How can one small protein satisfy a surface where greasy side chains lie among positive charges and polar groups? Nonpolar atoms favor burial, but a polar group that gives up water needs a new partner. This site, built from helices and loops of a reverse transcriptase zinc-binding domain-containing protein from Fagus sylvatica, poses that problem to a nanobody. Every statement about binding here is drawn from computed structures, with no measurement behind it.

The target sequence is: MEDRNHLFFKCSFSSRIWKYIMGLCLASSVPDNWDLLLEWGIKNLKGRSFRATLCKIAWWATVYHLWQQRNARLHAGEMKLEENIIKAIRRDVRAKMEAVKAPASILHQTLCNNWNILLCTF

The starting nanobody, our first lead, is: QVQLQESGGGLVQAGGSLRLSCAASGSSLEDYTVGWYRQAPGKEREFVATITDGDMTDYADSVKGRFTISRDNAKNTVYLQMNSLKPEDTAVYYCAVTLLLGARDPSAYDYWGQGTQVTVSS

Predicted complex (target, then binder):
Amino acid sequence: MEDRNHLFFKCSFSSRIWKYIMGLCLASSVPDNWDLLLEWGIKNLKGRSFRATLCKIAWWATVYHLWQQRNARLHAGEMKLEENIIKAIRRDVRAKMEAVKAPASILHQTLCNNWNILLCTF
Amino acid sequence: QVQLQESGGGLVQAGGSLRLSCAASGSSLEDYTVGWYRQAPGKEREFVATITDGDMTDYADSVKGRFTISRDNAKNTVYLQMNSLKPEDTAVYYCAVTLLLGARDPSAYDYWGQGTQVTVSS
């Protein structure tokens, strides 16, 4: 069946969504190969910081919604607009991050602005 | 607005050590990826090392095992410990900051220090 490189990187539709989402996470030079991406994630997203938590949730939500869109296309023949998939990813990330508390900071406020999250400080 | 001031440069014999400091004012460094770059005469600015807001480090191959980047958020300062120095390490060393993860390209950095000269004699 379709591998993760094909899902994310060989399809221009999925690649654009991935790059947009990683940009909202303030991630730069994100690899375009799945094995290198896993190394990048281990190197850059380790730990429980606000940014690391947000980026991991965004990563998971993107994989989930691209996989769901692929299944809907294969079984129902329906293509969702790129915008609608991005909205679904953003809703999932906001929902997961809504209760997460973090100190006020330039980084945290910038991320919250990108994701339309109201920063919940201690 | 972050202002950066490097210090600790100087003249040292090959095999020696120096510790560079990058002190910040105007904002806390703990939110930033901090990078060290160097520029030898007639050459382009070269990546040396980074430390992320999550304290994950990355090094250029030419300095791995000899240089160590570290962060002291209480002093709002990032350090570059340079051991086993070689004449090839002679350059002006700059620190720079960005909110981006994974940034190696100098164009990704928002604020730069003025630089400190390191000269390694044979």

Residues are numbered sequentially along each chain, without an antibody scheme. All replacements are in the nanobody, whose binding loops are CDR1, CDR2 and CDR3.

What happens when L99G strips a side chain from CDR3? Predicted binding is much weaker. Leu99 rests against target Leu107 while its backbone hydrogen-bonds to target Arg51, and the glycine mutant cannot be placed reliably. Glycine probably both removes a nonpolar contact and loosens the backbone that makes the bond.

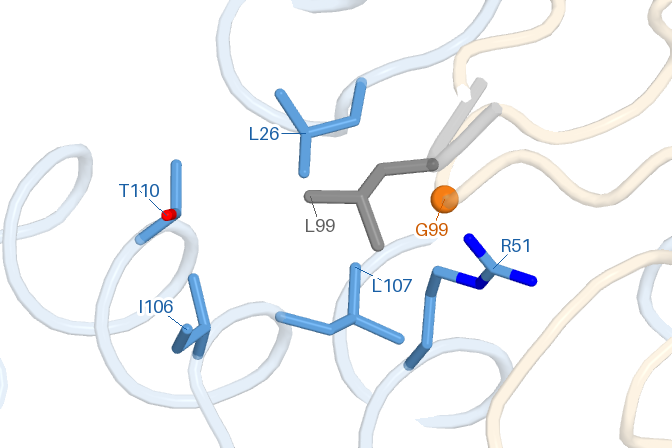
L99G near target Leu26, Arg51, Ile106 and Leu107, with the old side chain gray, the new residue orange and target residues blue. Dashes in these pictures mark polar contacts in a single prediction; the description keeps to bonds found in a majority of the models.

How does the neutralizing replacement D58Q fare in CDR2? It is predicted to be deleterious. Asp58 lies against target Lys43 and forms a salt bridge with it, whereas the mutant has no dependable pose. The starting arrangement seems to draw on that charge pair.

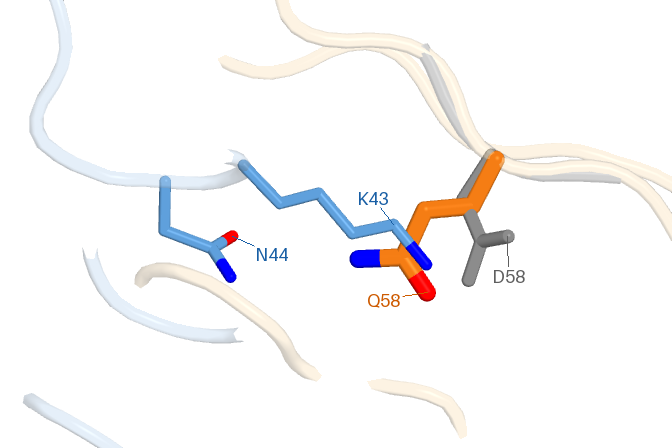
D58Q, laid onto the earlier pose, beside target Lys43 and Asn44.

And if D53R reverses a charge in the same loop? This mutant is expected to be a much weaker binder. Asp53 pairs with target Arg51 and touches target Leu107, but with arginine no convincing complex emerges. Repulsion from the target's arginine and added bulk are both plausible causes.

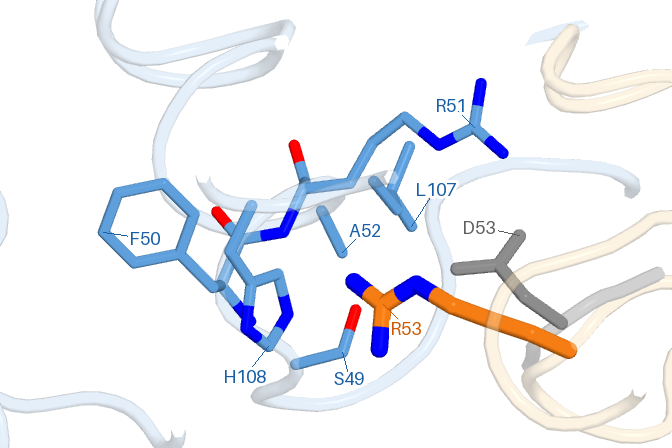
D53R, laid onto the earlier pose, near target Phe50, Arg51 and Leu107.

What does D53V do by putting a small nonpolar residue there? Predicted binding is stronger, and this mutant becomes the current lead. The salt bridge disappears, and Val53 only grazes target Asn44 and Arg51. Around it, however, binder Thr52 and the Gly54 backbone gain hydrogen bonds to target Asn44, and binder Met56 reaches target Trp40.

In exchange, binder Asp31 loses its hydrogen bond to target Ser105, Met56 leaves target Lys46, and Asp58 no longer lies against target Lys43. The benefit appears to come from letting CDR2 settle differently, more than from anything valine touches.

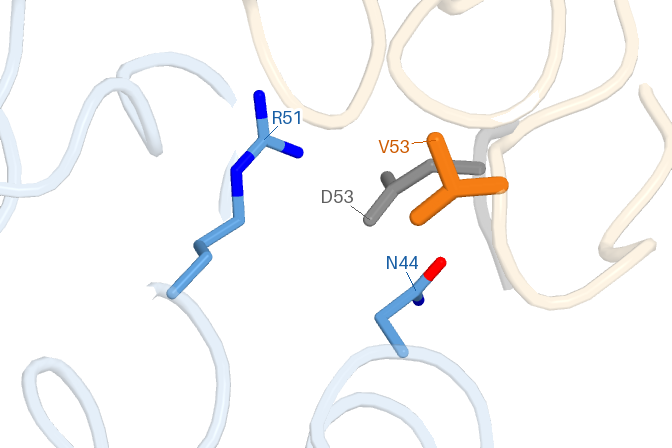
D53V beside target Asn44 and Arg51, with the old binder laid onto the new pose.

What comes of adding an aromatic ring to CDR1 with D31F? Predicted binding is far weaker. Asp31 sits against target Leu107, which might seem to invite a greasy partner, yet the phenylalanine mutant finds no reliable position. The ring may be too large for the space.

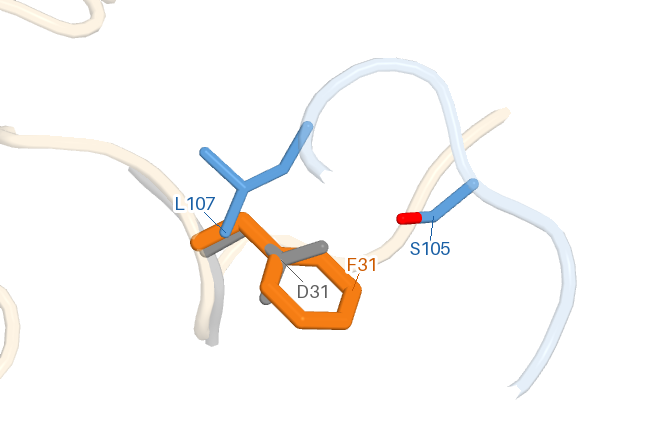
D31F, laid onto the earlier pose, with target Ser105 and Leu107.

How does CDR2 respond to the shortening replacement M56A? It is predicted to be strongly deleterious. Met56 spans target Trp40 and Lys43, while alanine reaches only the lysine. Both CDR2 hydrogen bonds to target Asn44 also vanish, and a new backbone bond from binder Leu101 to target Ser28 does not compensate. Methionine may brace the whole loop.

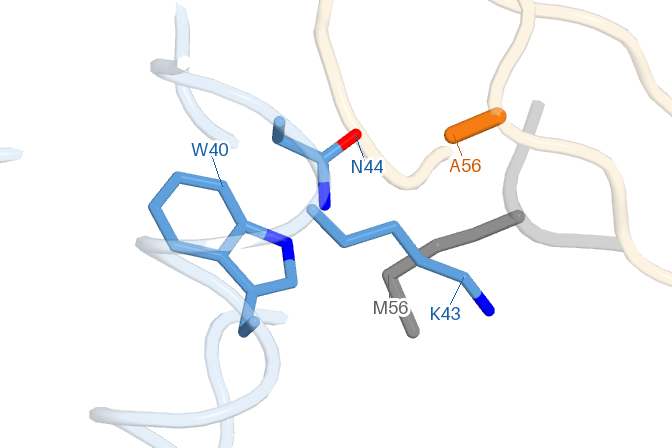
M56A with target Trp40, Lys43 and Asn44.

What if G54Q gives the nearby glycine a side chain? The mutant is expected to be a far weaker binder. Gly54 bonds through its backbone to target Asn44, and with glutamine the pose becomes uncertain. Glycine probably permits a close approach or a backbone turn that larger residues resist.

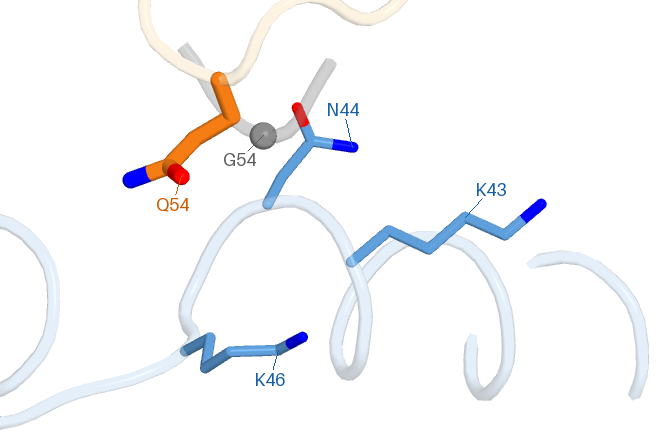
G54Q near target Lys43, Asn44 and Lys46.

How do two rings in CDR3, L100F and L101F, compare with the leucines? Predicted binding is weaker. Phe100 retains target Leu26 and adds Ser28. Phe101 preserves the backbone bond to target Leu26 and contacts with target Ala27, Trp40 and Arg51, while spreading to others, including target Asn44, Leu45 and Cys55. These richer contacts do not explain the decline, and the pair alone cannot tell us which ring matters.

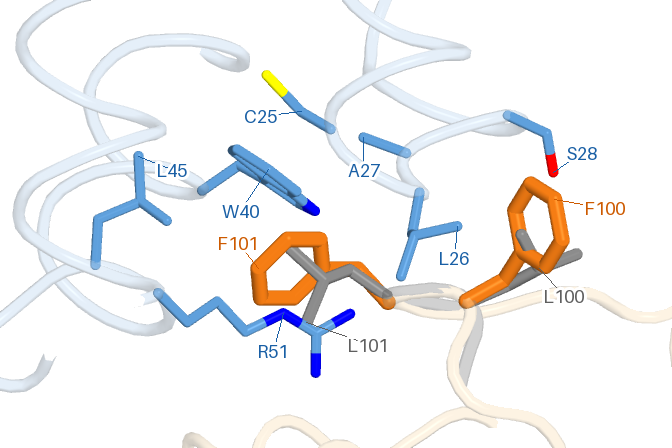
L100F and L101F among target Leu26, Ser28, Trp40, Leu45 and Arg51.

What difference does one extra carbon make in CDR2, with V53L? This mutant is expected to be a much weaker binder. Valine just brushes target Asn44 and Arg51, and leucine yields no trustworthy pose. Taken with the aspartate and arginine results, this suggests a preference for a compact, uncharged residue, perhaps one branched close to the backbone.

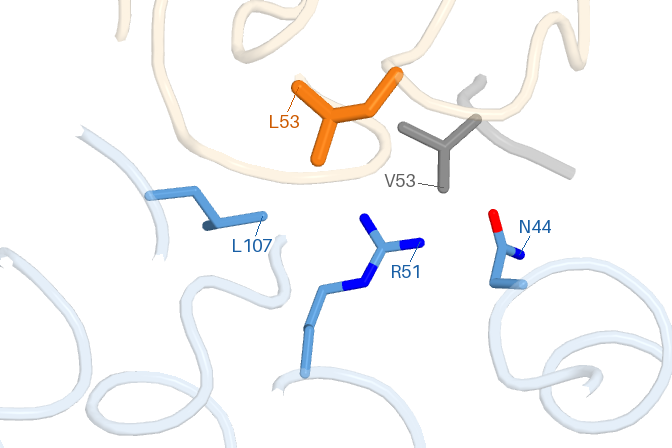
V53L with target Asn44, Arg51 and Leu107.

What follows when G54E and P106E add negative charge to CDR2 and CDR3? Together they are predicted to be deleterious. The pose shifts, and Glu54 bonds to target Ser49 in place of glycine's bond to target Asn44. Binder Thr52 also loses that asparagine, and Met56 trades target Trp40 and Lys43 for Lys46, although binder Asp58 regains its salt bridge to target Lys43. Binder position 106 has no persistent contact in either form, so suspicion falls on Glu54, without proof.

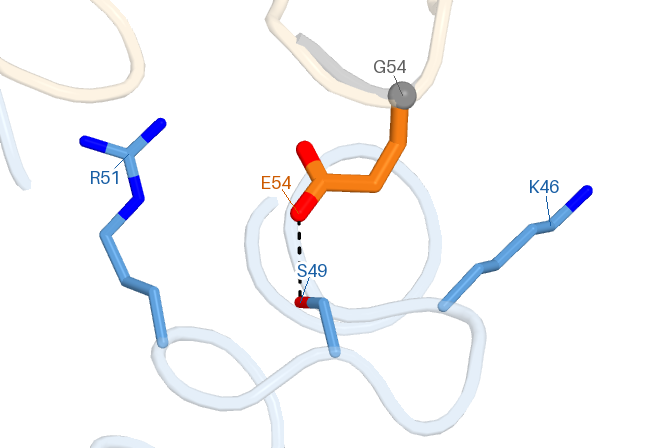
G54E near target Lys46, Ser49 and Arg51, with the old binder laid onto the new pose.

Where does S27H, in CDR1, leave us? It is predicted to be neutral and is not carried forward. Ser27 has no lasting contact, while histidine leans on target Ile106, a touch that apparently adds little.

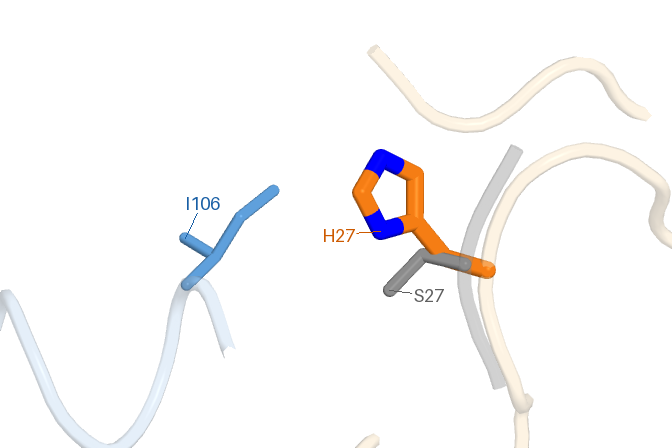
S27H beside target Ile106.

What about Y32M in CDR1 combined with G54N in CDR2? Predicted binding is weaker. Met32 gives up tyrosine's faint contact with target Ile106. Asn54 bonds to the target backbone at Lys43 and Asn44, and CDR3 gains contacts with target Leu26, Ser28 and Thr110. Yet binder Thr52 loses target Asn44, and Met56 loses target Trp40. Those losses may outweigh the gains, though neither replacement is tested alone.

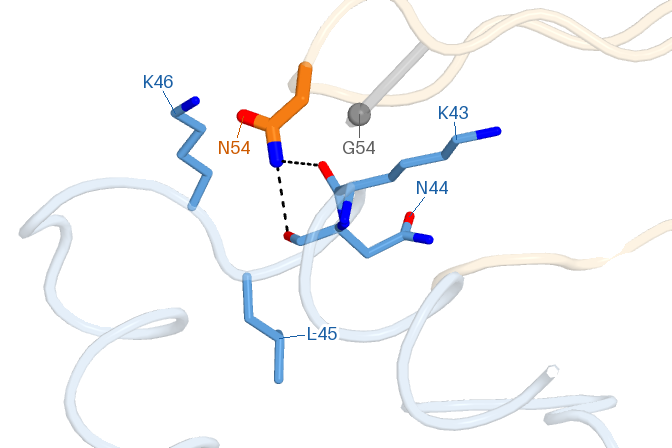
G54N with target Lys43, Asn44, Leu45 and Lys46.

How does M56Y, exchanging a flexible CDR2 side chain for a ring, turn out? It is predicted to be deleterious. Tyrosine meets target Trp40 and Lys43 just as methionine does, so the contacts offer no explanation. Since alanine fares worse still, both reach and flexibility may count here.

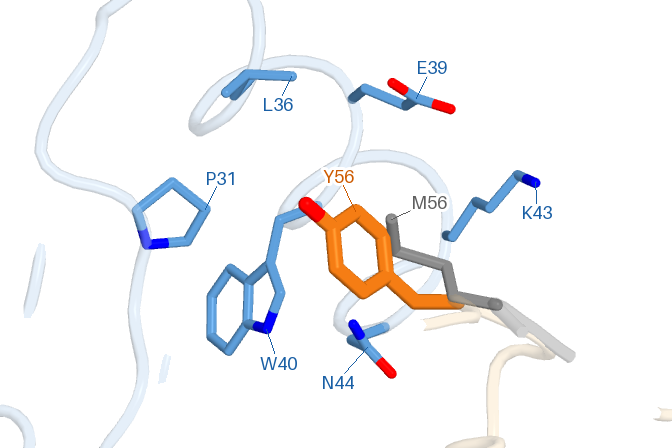
M56Y near target Glu39, Trp40, Lys43 and Asn44.

What happens if L99A leaves a methyl group in place of that CDR3 leucine? Predicted binding is much weaker. In the current lead, Leu99 covers target Ile106 and Leu107 and bonds through its backbone to target Arg51, while alanine gives no credible complex. Alanine is less flexible than glycine, so their shared outcome points toward lost nonpolar bulk.

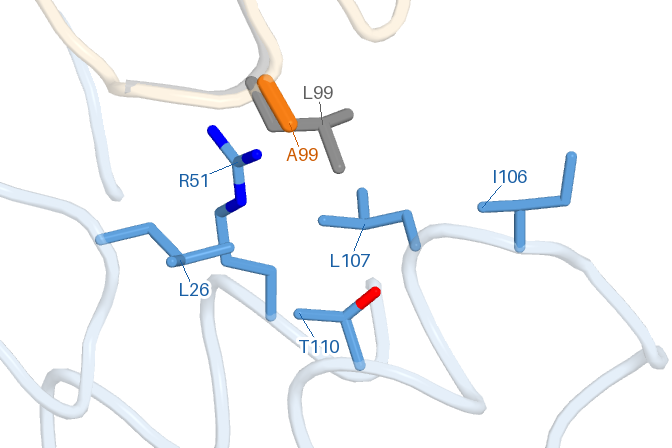
L99A with target Leu26, Arg51, Ile106, Leu107 and Thr110.

What does L101F do in CDR3 on its own? The mutant is expected to be a weaker binder. The ring keeps all of leucine's partners and adds target Asn44, Leu45 and Cys55, so no lost contact accounts for the result. Crowding is one possibility, since touching more residues need not mean fitting them better.

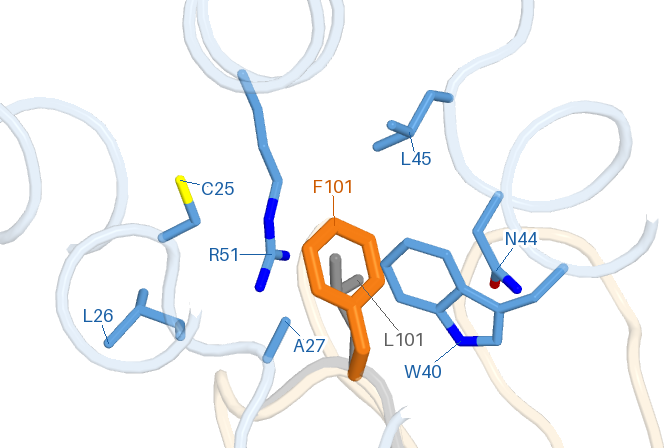
L101F among target Leu26, Ala27, Trp40, Asn44, Leu45 and Arg51.

And if L100Q makes the neighboring position polar? The replacement is predicted to be beneficial and joins Val53 in the current lead. Like leucine, Gln100 lies against target Leu26, but it also hydrogen-bonds to the backbone of target Ser28. Glutamine seems suited to this loop because its methylene groups can cover a nonpolar surface while its amide finds a polar partner.

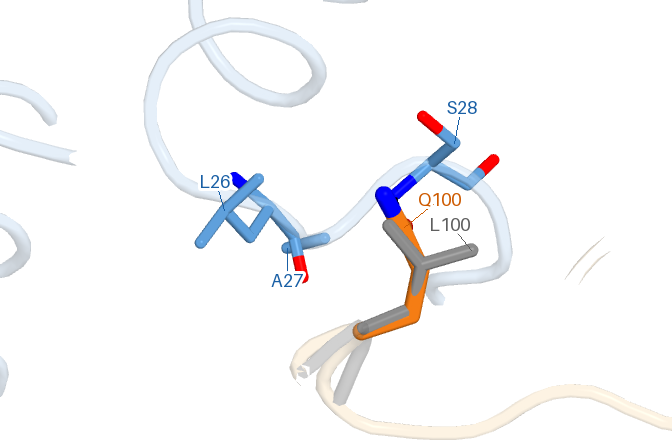
L100Q beside target Leu26, Ala27 and Ser28.

What results from two conservative replacements, D58E in CDR2 and L101I in CDR3? Predicted binding is stronger, and both enter the current lead. In this pose, neither Asp58 nor Glu58 holds a steady contact. Ile101 keeps the backbone bond to target Leu26 and stays against target Trp40 and Arg51, while exchanging target Ala27 for Asn44. Its different branching may fit better, but the credit cannot be divided between the replacements.

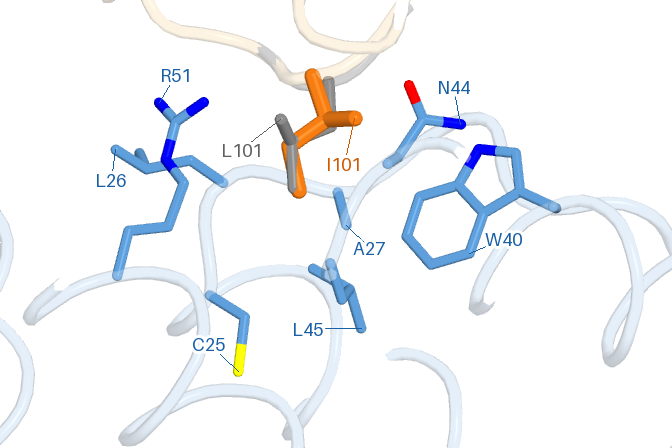
L101I among target Leu26, Ala27, Trp40, Asn44 and Arg51.

The best design overall carries D53V, D58E, L100Q and L101I. It is expected to be a much stronger binder than the starting nanobody, with moderate confidence in the modelled interface.

Its sequence is: QVQLQESGGGLVQAGGSLRLSCAASGSSLEDYTVGWYRQAPGKEREFVATITVGDMTEYADSVKGRFTISRDNAKNTVYLQMNSLKPEDTAVYYCAVTLQIGARDPSAYDYWGQGTQVTVSS

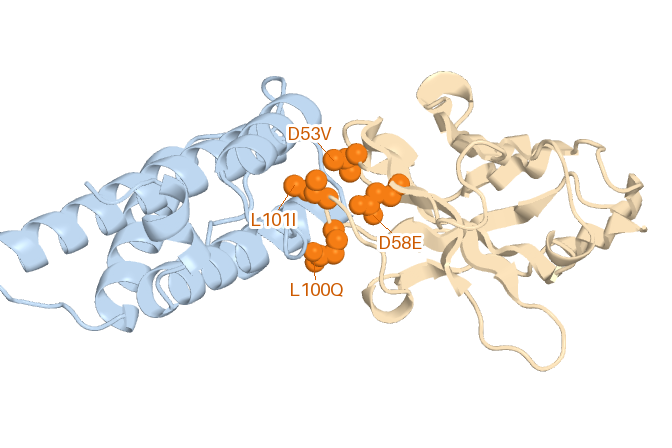
The whole final complex, with the target pale blue, the binder pale orange and side chains that differ from the start as orange spheres.

What, then, does this target want from a binder? The predictions favor an interface carried by CDR3 and CDR2. In CDR3, they favor leucine at 99 against target Ile106 and Leu107, glutamine at 100 to reach the backbone of target Ser28, and an aliphatic residue at 101 against target Trp40 and Arg51, supported by backbone bonds to target Leu26 and Arg51. In CDR2, they favor compact valine at 53, Thr52 and Gly54 bonding to target Asn44, and flexible Met56 across target Trp40 and Lys43.

They argue against trimming binder positions 56 or 99, putting a long side chain at 53, replacing glycine at 54, or placing aromatic rings at 31, 56 or 101. At this site, a modelled fit that preserves the hydrogen bonds appears to count for more than extra contacts or a partner for every charge.